# Reading a minibinder interface, side chain by side chain

A glutamate sat in the middle of this site, with two phenylalanines to one side and more acidic residues to the other. It belonged to our target, a heme-degrading domain-containing protein from Lactobacillaceae. All structures and outcomes came from calculations on the modelled interface, and none was measured at the bench.

The target sequence: MIRQEQQLRFLSFKNAEALAFARAVEDVIALKNLKPVAVRVVFDDVTILDYRTTGRTSSGWLTRKVHTVLESEHSSLYTFFHSQETPFSQWKDSDEYAICGGGFPLYVNNTLRGVFAVSGLDHEEDHLLLVTALEKVLEQSQKKTSF

The starting 77-residue minibinder: NLSLPERMQQIMMRAMTARRERRAATGETSKYPGPGEFPSEAAQQRYLDALAARYRAAAEAGIEEITDEGVDALLEQ

The predicted pose of the binder on its target:
């Protein structure tokens, strides 16, 4: 949902929050008894985290999901729901894109600065795992609403 | 207000929430392959297209909830 993309944003971001994201992913897997996944965080064109949760060996579609988010400036799940629209209808035929959930834009102060990506579950479940972990990271960062 | 894609996403999220709660209560794990784990990319694309079409039809009809049974049948075919 585009609303998630507007709401799940950072005021500040540093490498420690990427590490916290990977921890949150592991915690959700344990809590919900999910299959292991591959995790990636890209920030300012640098892969600052590339992690495979316990039992995961392959990277799945992390590279495609990152590329899709950067090119669309939306979550890869957004492109799935918009897959009949140009350009996403054409991207479905390419091995460079992932027209499925599991990639999410990393915004800092409403500027696109990178990507969170998760791969290993059904694409809807990859998306839900990702945003659940992201919500935990945002809560832990103690961002206050000022008045 | 909500666009067609936004309504499709709400329908998906509701179905996923119900599915996860059922699986947590029963001990089942997800039976759906992840991206890149289908027998072929063509099979994966057929699944994704069919799933999107299912959500779209429900959204166009104003249906807020759909069952997993239809999605599971897609995987078994």
């Amino acid at each position: 949902m585009i609303r998630q993309e507007q709401q799940l944003r950072f005021l500040s971001f540093k490498n420690a929050e990427a590490l916290a994201f990977a921890r949150a992913v592991e915690d959700v897997i344990a809590l919900k008894n999910l299959k292991p996944v591959a995790v990636r965080v890209v920030f300012d064109d640098v892969t600052i985290l590339d992690y495979r949760t316990t039992g995961r060996t392959s990277s799945g579609w992390l590279t495609r999901k990152v590329h899709t988010v950067l090119e669309s400036e939306h979550s890869s799940l957004y492109t799935f729901f918009h897959s009949q629209e140009t350009p996403f209808s054409q991207w479905k035929d390419s091995d460079e894109y992932a027209i499925c959930g599991g990639g999410f834009p990393l915004y800092v102060n409403n500027t696109l600065r990178g990507v969170f990506a998760v791969s290993g579950l059904d694409h809807e479940e990859d998306h839900l795992l990702l945003v659940t972990a992201l919500e935990k990271v945002l809560e832990q960062s103690q961002k206050k609403t000022s008045f | 207000n909500l666009s067609l894609p936004e309504r499709m996403q709400q329908i998906m999220m509701r179905a996923m929430t119900a599915r996860r709660e059922r699986r947590a209560a029963t001990g089942e794990t997800s039976k759906y392959p992840g991206p890149g784990e289908f027998p072929s990319e063509a099979a994966q694309q057929r699944y994704l297209d069919a799933l999107a079409a299912r959500y779209r039809a429900a959204a166009e009809a104003g249906i807020e909830e759909i069952t997993d049974e239809g999605v599971d049948a897609l995987l078994e075919q």

That glutamate was the target's Glu124, its acidic neighbours were Asp122 and Glu125, and the phenylalanines were Phe80 and Phe81. The binder covered them with two helices and a connecting loop. Each variant was made from the best design so far, which we called the template.

## The acidic patch and its aromatic neighbours

We began in the binder's first helix with M16G, which left predicted affinity about unchanged. The methionine had rested against target Glu124, Glu125 and Leu128, whereas glycine made no lasting contact. That packing apparently contributed little, and the template kept its methionine.

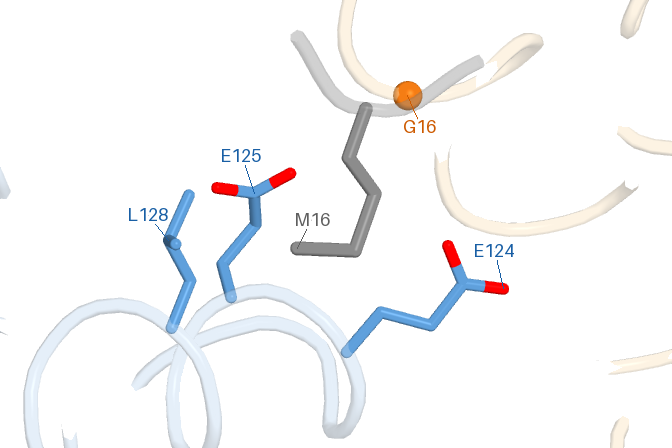
M16G beside target Glu124, Glu125 and Leu128, with the old side chain in gray, the new one in orange and target residues in blue. These views use one predicted model apiece and draw its polar contacts as dashes; the text counts only contacts that most of the models share.

Pairing R19K in the first helix with L48D in the second gave a large predicted loss. The arginine had formed salt bridges with target Glu124 and Glu125, and the leucine had nestled against target Phe80, Cys100 and His123. The variant could not be placed reliably. Burying a charge in the leucine's place was a plausible cause, though neither mutation was isolated.

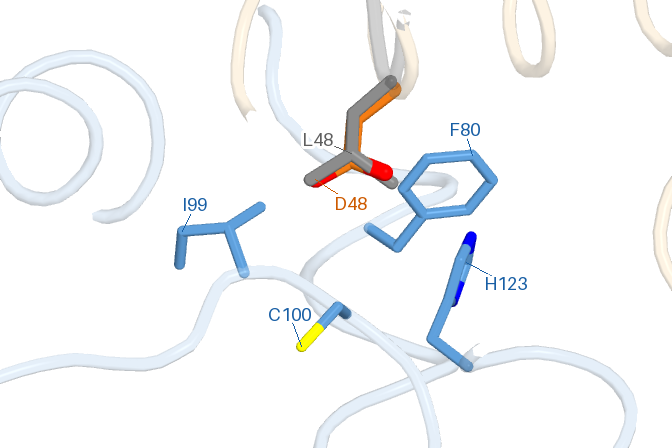
L48D with target Phe80, Ile99, Cys100 and His123.

Two loop mutations, Y32K and G36V, together scored below the template. The tyrosine had lain against target Asp122, but lysine only grazed target Leu34 and Lys35. Valine lost glycine's faint touch on target Trp61, and binder Pro35 left target Cys100, suggesting a less well seated loop.

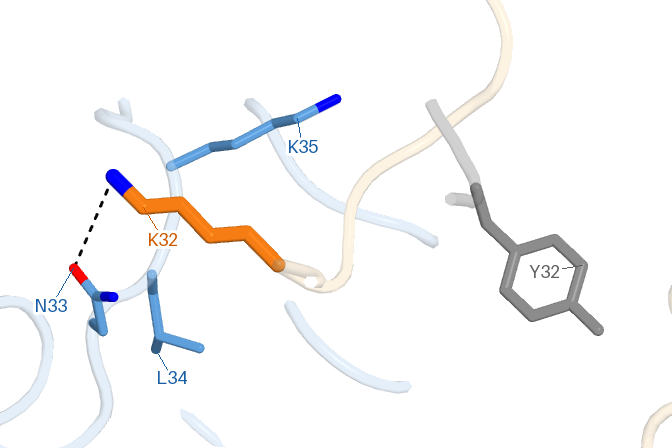
Y32K near target Asn33, Leu34 and Lys35, with the old binder laid onto the new pose.

R56Y, in the second helix, was disfavored by the calculation. Tyrosine still leaned on target Gln84 but lacked the arginine's hydrogen bond to it. The contacts did not settle whether the missing bond or the rigid ring was responsible.

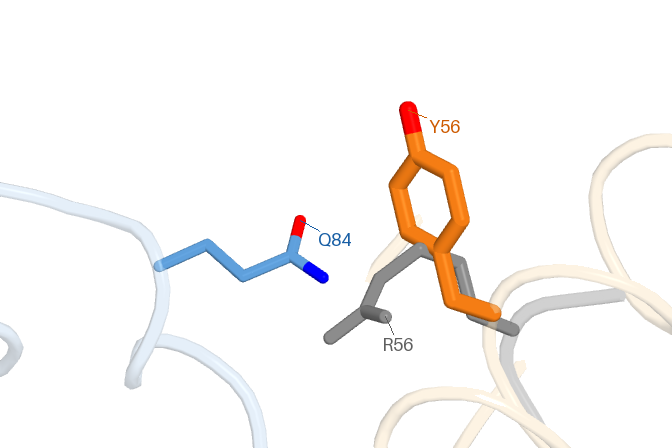
R56Y beside target Gln84.

With R19S, the binder scored level with the template. Serine gave up both salt bridges, to target Glu124 and Glu125, and offered no replacement. Surface ion pairs often barely repay the cost of shedding water, which may have been the case here.

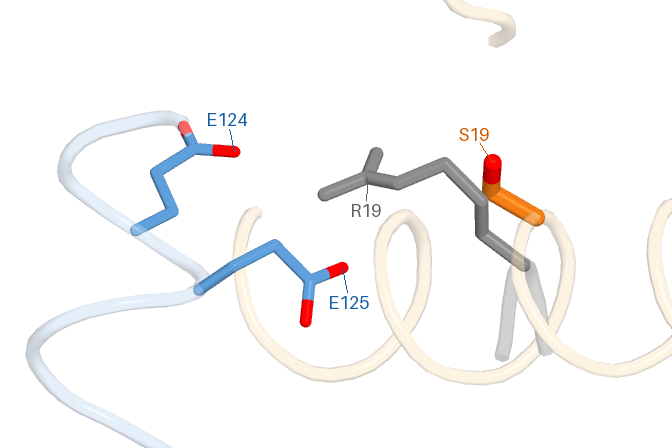
R19S with target Glu124 and Glu125.

## The connecting loop

G34N made a poorer predicted binder. Glycine had only brushed target Gly120, Leu121 and Asp122, while asparagine packed against the first two and hydrogen-bonded to the backbone of Gly120 and Asp122. Binder Ser30 also gained a bond to target Asp122. However, binder Pro35 left target Cys100, and binder Tyr55 lost both its bond and its packing with target Glu124. The local gains seemed to have come at the expense of the wider fit.

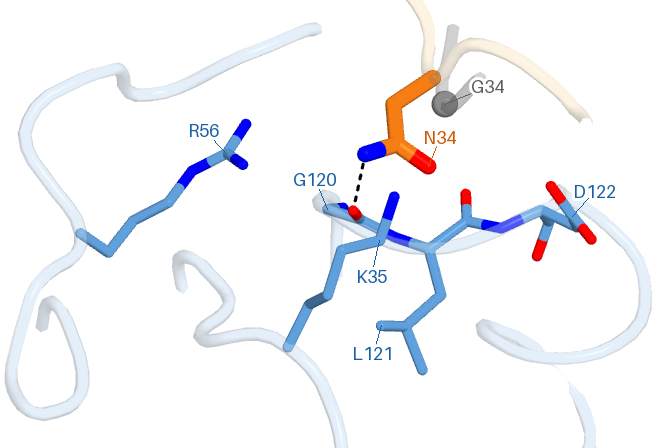
G34N among target Gly120, Leu121 and Asp122.

Y32R was expected to enhance affinity greatly. Arginine preserved the tyrosine's packing against target Asp122 and added a salt bridge to target Glu124. Its long chain and positive tip probably suited this acidic patch by doing both jobs at once. This variant became the template.

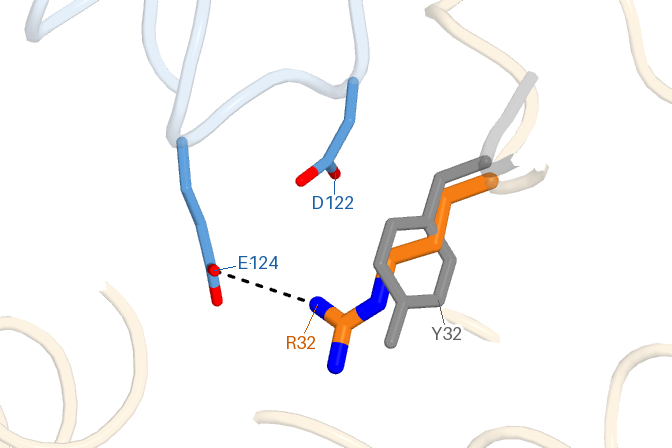
Y32R beside target Asp122 and Glu124.

## The ends of the first helix

Q9H with R20F produced no clear predicted change. Like the glutamine, histidine bonded to the backbone of target Met1 and touched Met1 and Phe81, and it also reached target Gln4. Phenylalanine traded a salt bridge with target Glu125 for broader packing, across target Lys32, Leu34, Glu125, Leu128 and Leu129. Other contacts came and went, and neither mutation was retained.

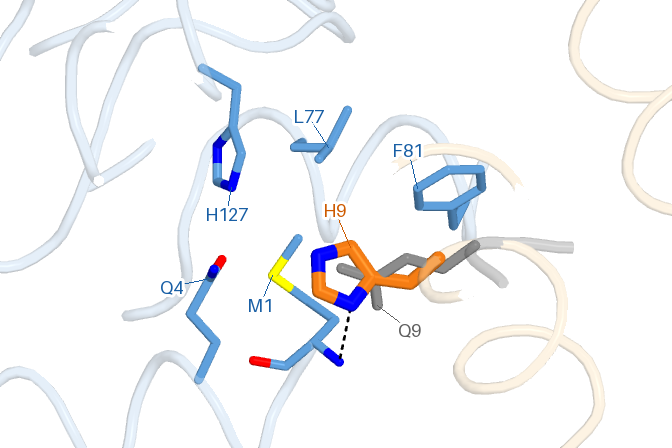
Q9H with target Met1, Gln4 and Phe81.

R20F with R23M scored above the template. Binder Arg20 had paired with target Glu125 but sat close to the like charge of target Lys32. Phenylalanine removed that repulsion and again covered the leucine-rich patch. At binder position 23, a salt bridge to target Glu125 gave way to a backbone hydrogen bond with target Asn33.

Binder Ala24 and Ser30 gained contacts with target Lys32 and Glu125, respectively, while binder Arg19 and Arg32 lost their bridges to target Glu124. Since R20F had brought no gain alongside Q9H, the credit belonged to the pair, and both mutations joined Y32R in the template.

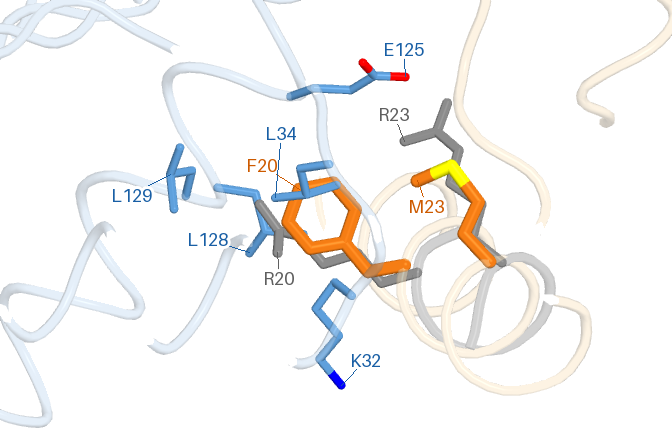
R20F and R23M near target Lys32, Leu34, Glu125, Leu128 and Leu129, with the old binder laid onto the new pose.

P5E and Q9E were neutral in the calculation, and the template stood. Binder Glu5 kept the proline's contact with target His82, lost target Phe81 and approached the like charge of target Glu85. Binder Glu9 exchanged target Leu77 for packing and a hydrogen bond with target Met1. Gains and losses may have cancelled.

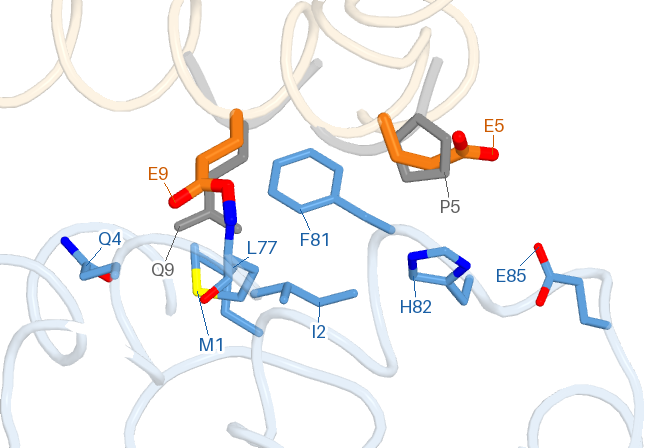
Q9E and P5E with target Met1, Leu77, Phe81, His82 and Glu85.

## Around the leucine patch

Together, F20E and R56S were expected to reduce affinity. Glutamate formed a salt bridge with target Lys32 but surrendered the ring's broad packing, and serine lost the hydrogen bond to target Gln84. Uncovering the target's leucines was a likely cost, although the two effects could not be separated.

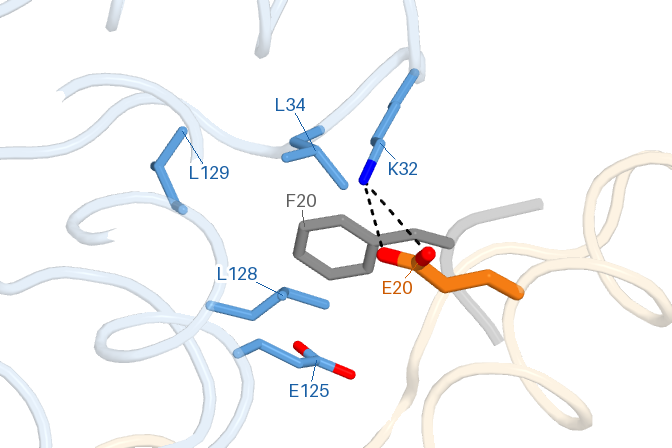
F20E among target Lys32, Leu34, Leu128 and Leu129.

The variant carrying M23E and G34Y scored far below the template. Binder Glu23 lost the bond to target Asn33 and brought a negative charge near target Glu125. Tyrosine pressed against target Lys35, Leu121 and Asp122, where glycine had needed little room, and binder Phe20 slipped off target Lys32 and Leu129. Repulsion, crowding of the loop or both could have been responsible.

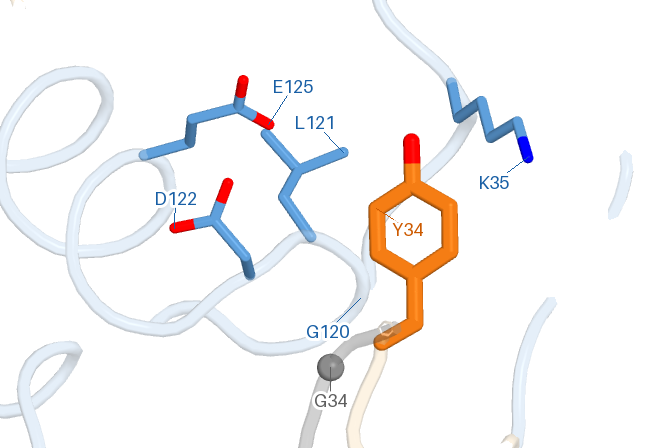
G34Y beside target Lys35, Leu121 and Asp122.

## Around the phenylalanine pair

M12Q with A24V, both in the first helix, was strongly disfavored by the calculation. Methionine had lain against target Leu77, Phe81 and Glu124; glutamine lost Leu77 and added a hydrogen bond to Glu124. Valine touched target Lys32 as alanine had, while the binder's backbone bonds to target Asn33 and Lys35 disappeared. A polar group in a greasy spot, or a branched residue disturbing the helix, might have explained the result.

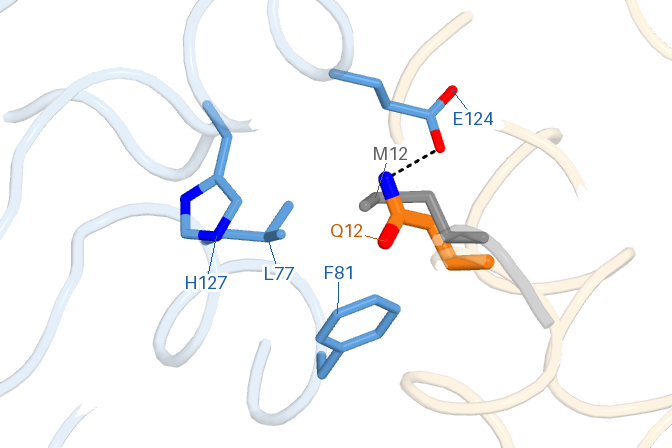
M12Q with target Leu77, Phe81, Glu124 and His127.

A52L, in the second helix, made no real difference to predicted affinity. Alanine had touched target Phe80, and leucine extended to target Phe81 and Gln84 as well. There was evidently room for bulk but little reward, so alanine stayed.

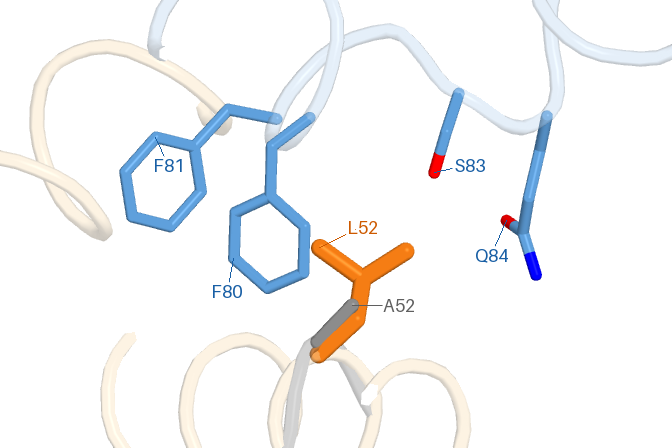
A52L beside target Phe80, Phe81 and Gln84.

Combining F20N and Y55K made a far poorer predicted binder. Binder Phe20 had covered the leucine patch, while binder Tyr55 had packed against target Phe81 and Glu124 and hydrogen-bonded to the latter. No trustworthy arrangement of the complex emerged, perhaps because each helix had lost an aromatic support.

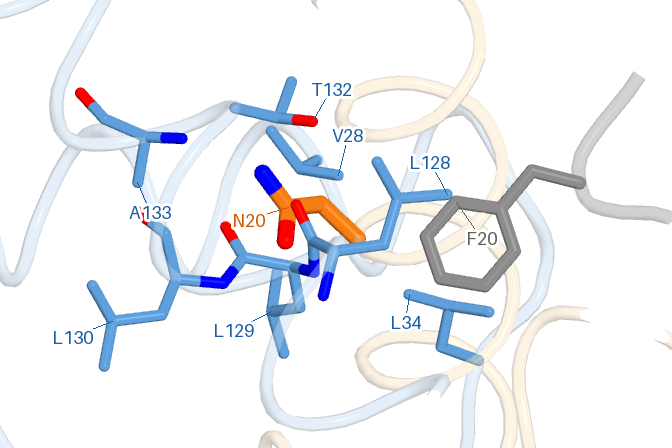
F20N near target Leu34, Leu128 and Leu129, with the variant laid onto the earlier design's pose.

## The polar rim

R19K with Y47N brought a predicted loss. Lysine maintained the arginine's salt bridge to target Glu125. In the second helix, the tyrosine had only skimmed target Asp122 and Glu124, and asparagine made no stable contact. These small differences did not readily explain the outcome.

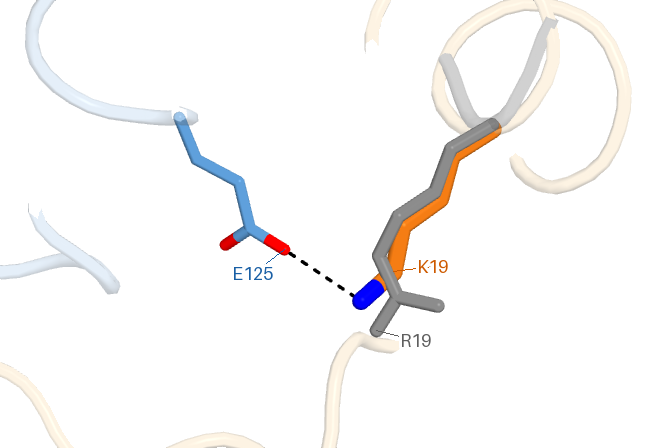
R19K beside target Glu125.

P35D and R56E scored about the same as the template, which was kept. In the loop, aspartate held on to target Trp61 but lost target Cys100 and His123, and it paired with target Lys65 while nearing the like charge of target Asp126. Glutamate scarcely reached target Gln84, the arginine's hydrogen-bond partner. Binder Leu48 picked up target Cys100, possibly compensating.

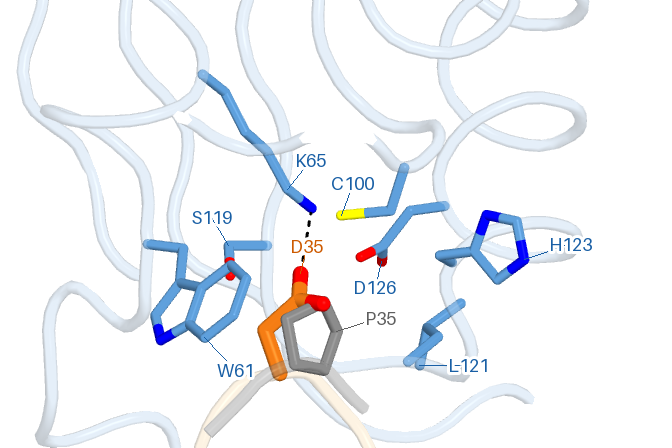
P35D among target Trp61, Lys65, Cys100, His123 and Asp126.

For A52Y with R56K, the calculation showed no preference, and the template stood. Tyrosine spread from target Phe80 to Phe81 and Gln84, much as leucine had, while lysine lost the bond to target Gln84. That bond therefore appeared dispensable, at least in these combinations.

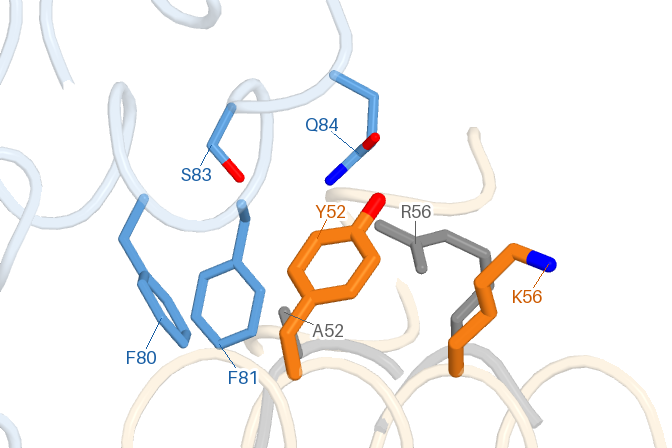
A52Y and R56K with target Phe80, Phe81 and Gln84.

## The whole interface

The best design carried Y32R, R20F and R23M. It was a far better predicted binder than the start, and its interface was modelled with confidence.

Its sequence: NLSLPERMQQIMMRAMTARFERMAATGETSKRPGPGEFPSEAAQQRYLDALAARYRAAAEAGIEEITDEGVDALLEQ

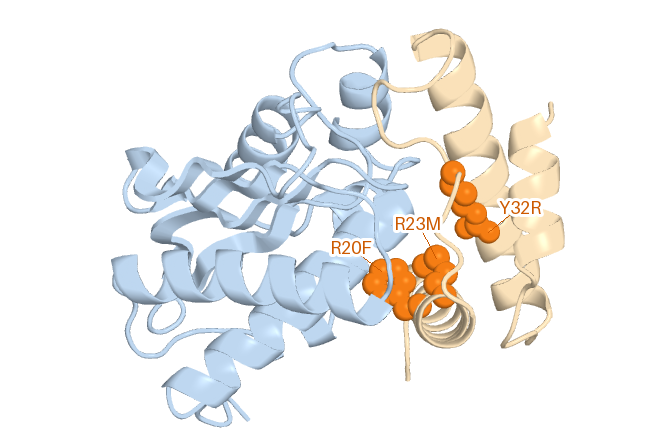
The final complex, with the target in pale blue, the binder in pale orange and the side chains changed by R20F, R23M and Y32R as orange spheres.

So what did this target want? The predictions favored arginine at binder position 32, against the acidic patch, and this was the only gain traced to a single mutation. They also favored phenylalanine at 20, over the target's leucines, in combination with methionine at 23. Binder Met12, Leu48 and Tyr55 appeared to carry the packing around target Phe80, Phe81 and Glu124, arguing for large nonpolar or aromatic side chains there, though each was changed only alongside another residue. Binder positions 16 and 19 tolerated small side chains, and 52 tolerated large ones.

The predictions disfavored variants with polar or charged replacements at binder positions 12, 20, 48 or 55, a larger residue in place of Gly34, or tyrosine at 56. Paired mutations also counselled caution with glutamate at 23, lysine at 32 and asparagine at 47. Overall, they favored keeping the target's greasy patches covered and the binder's loop uncrowded, with an arginine facing the acids.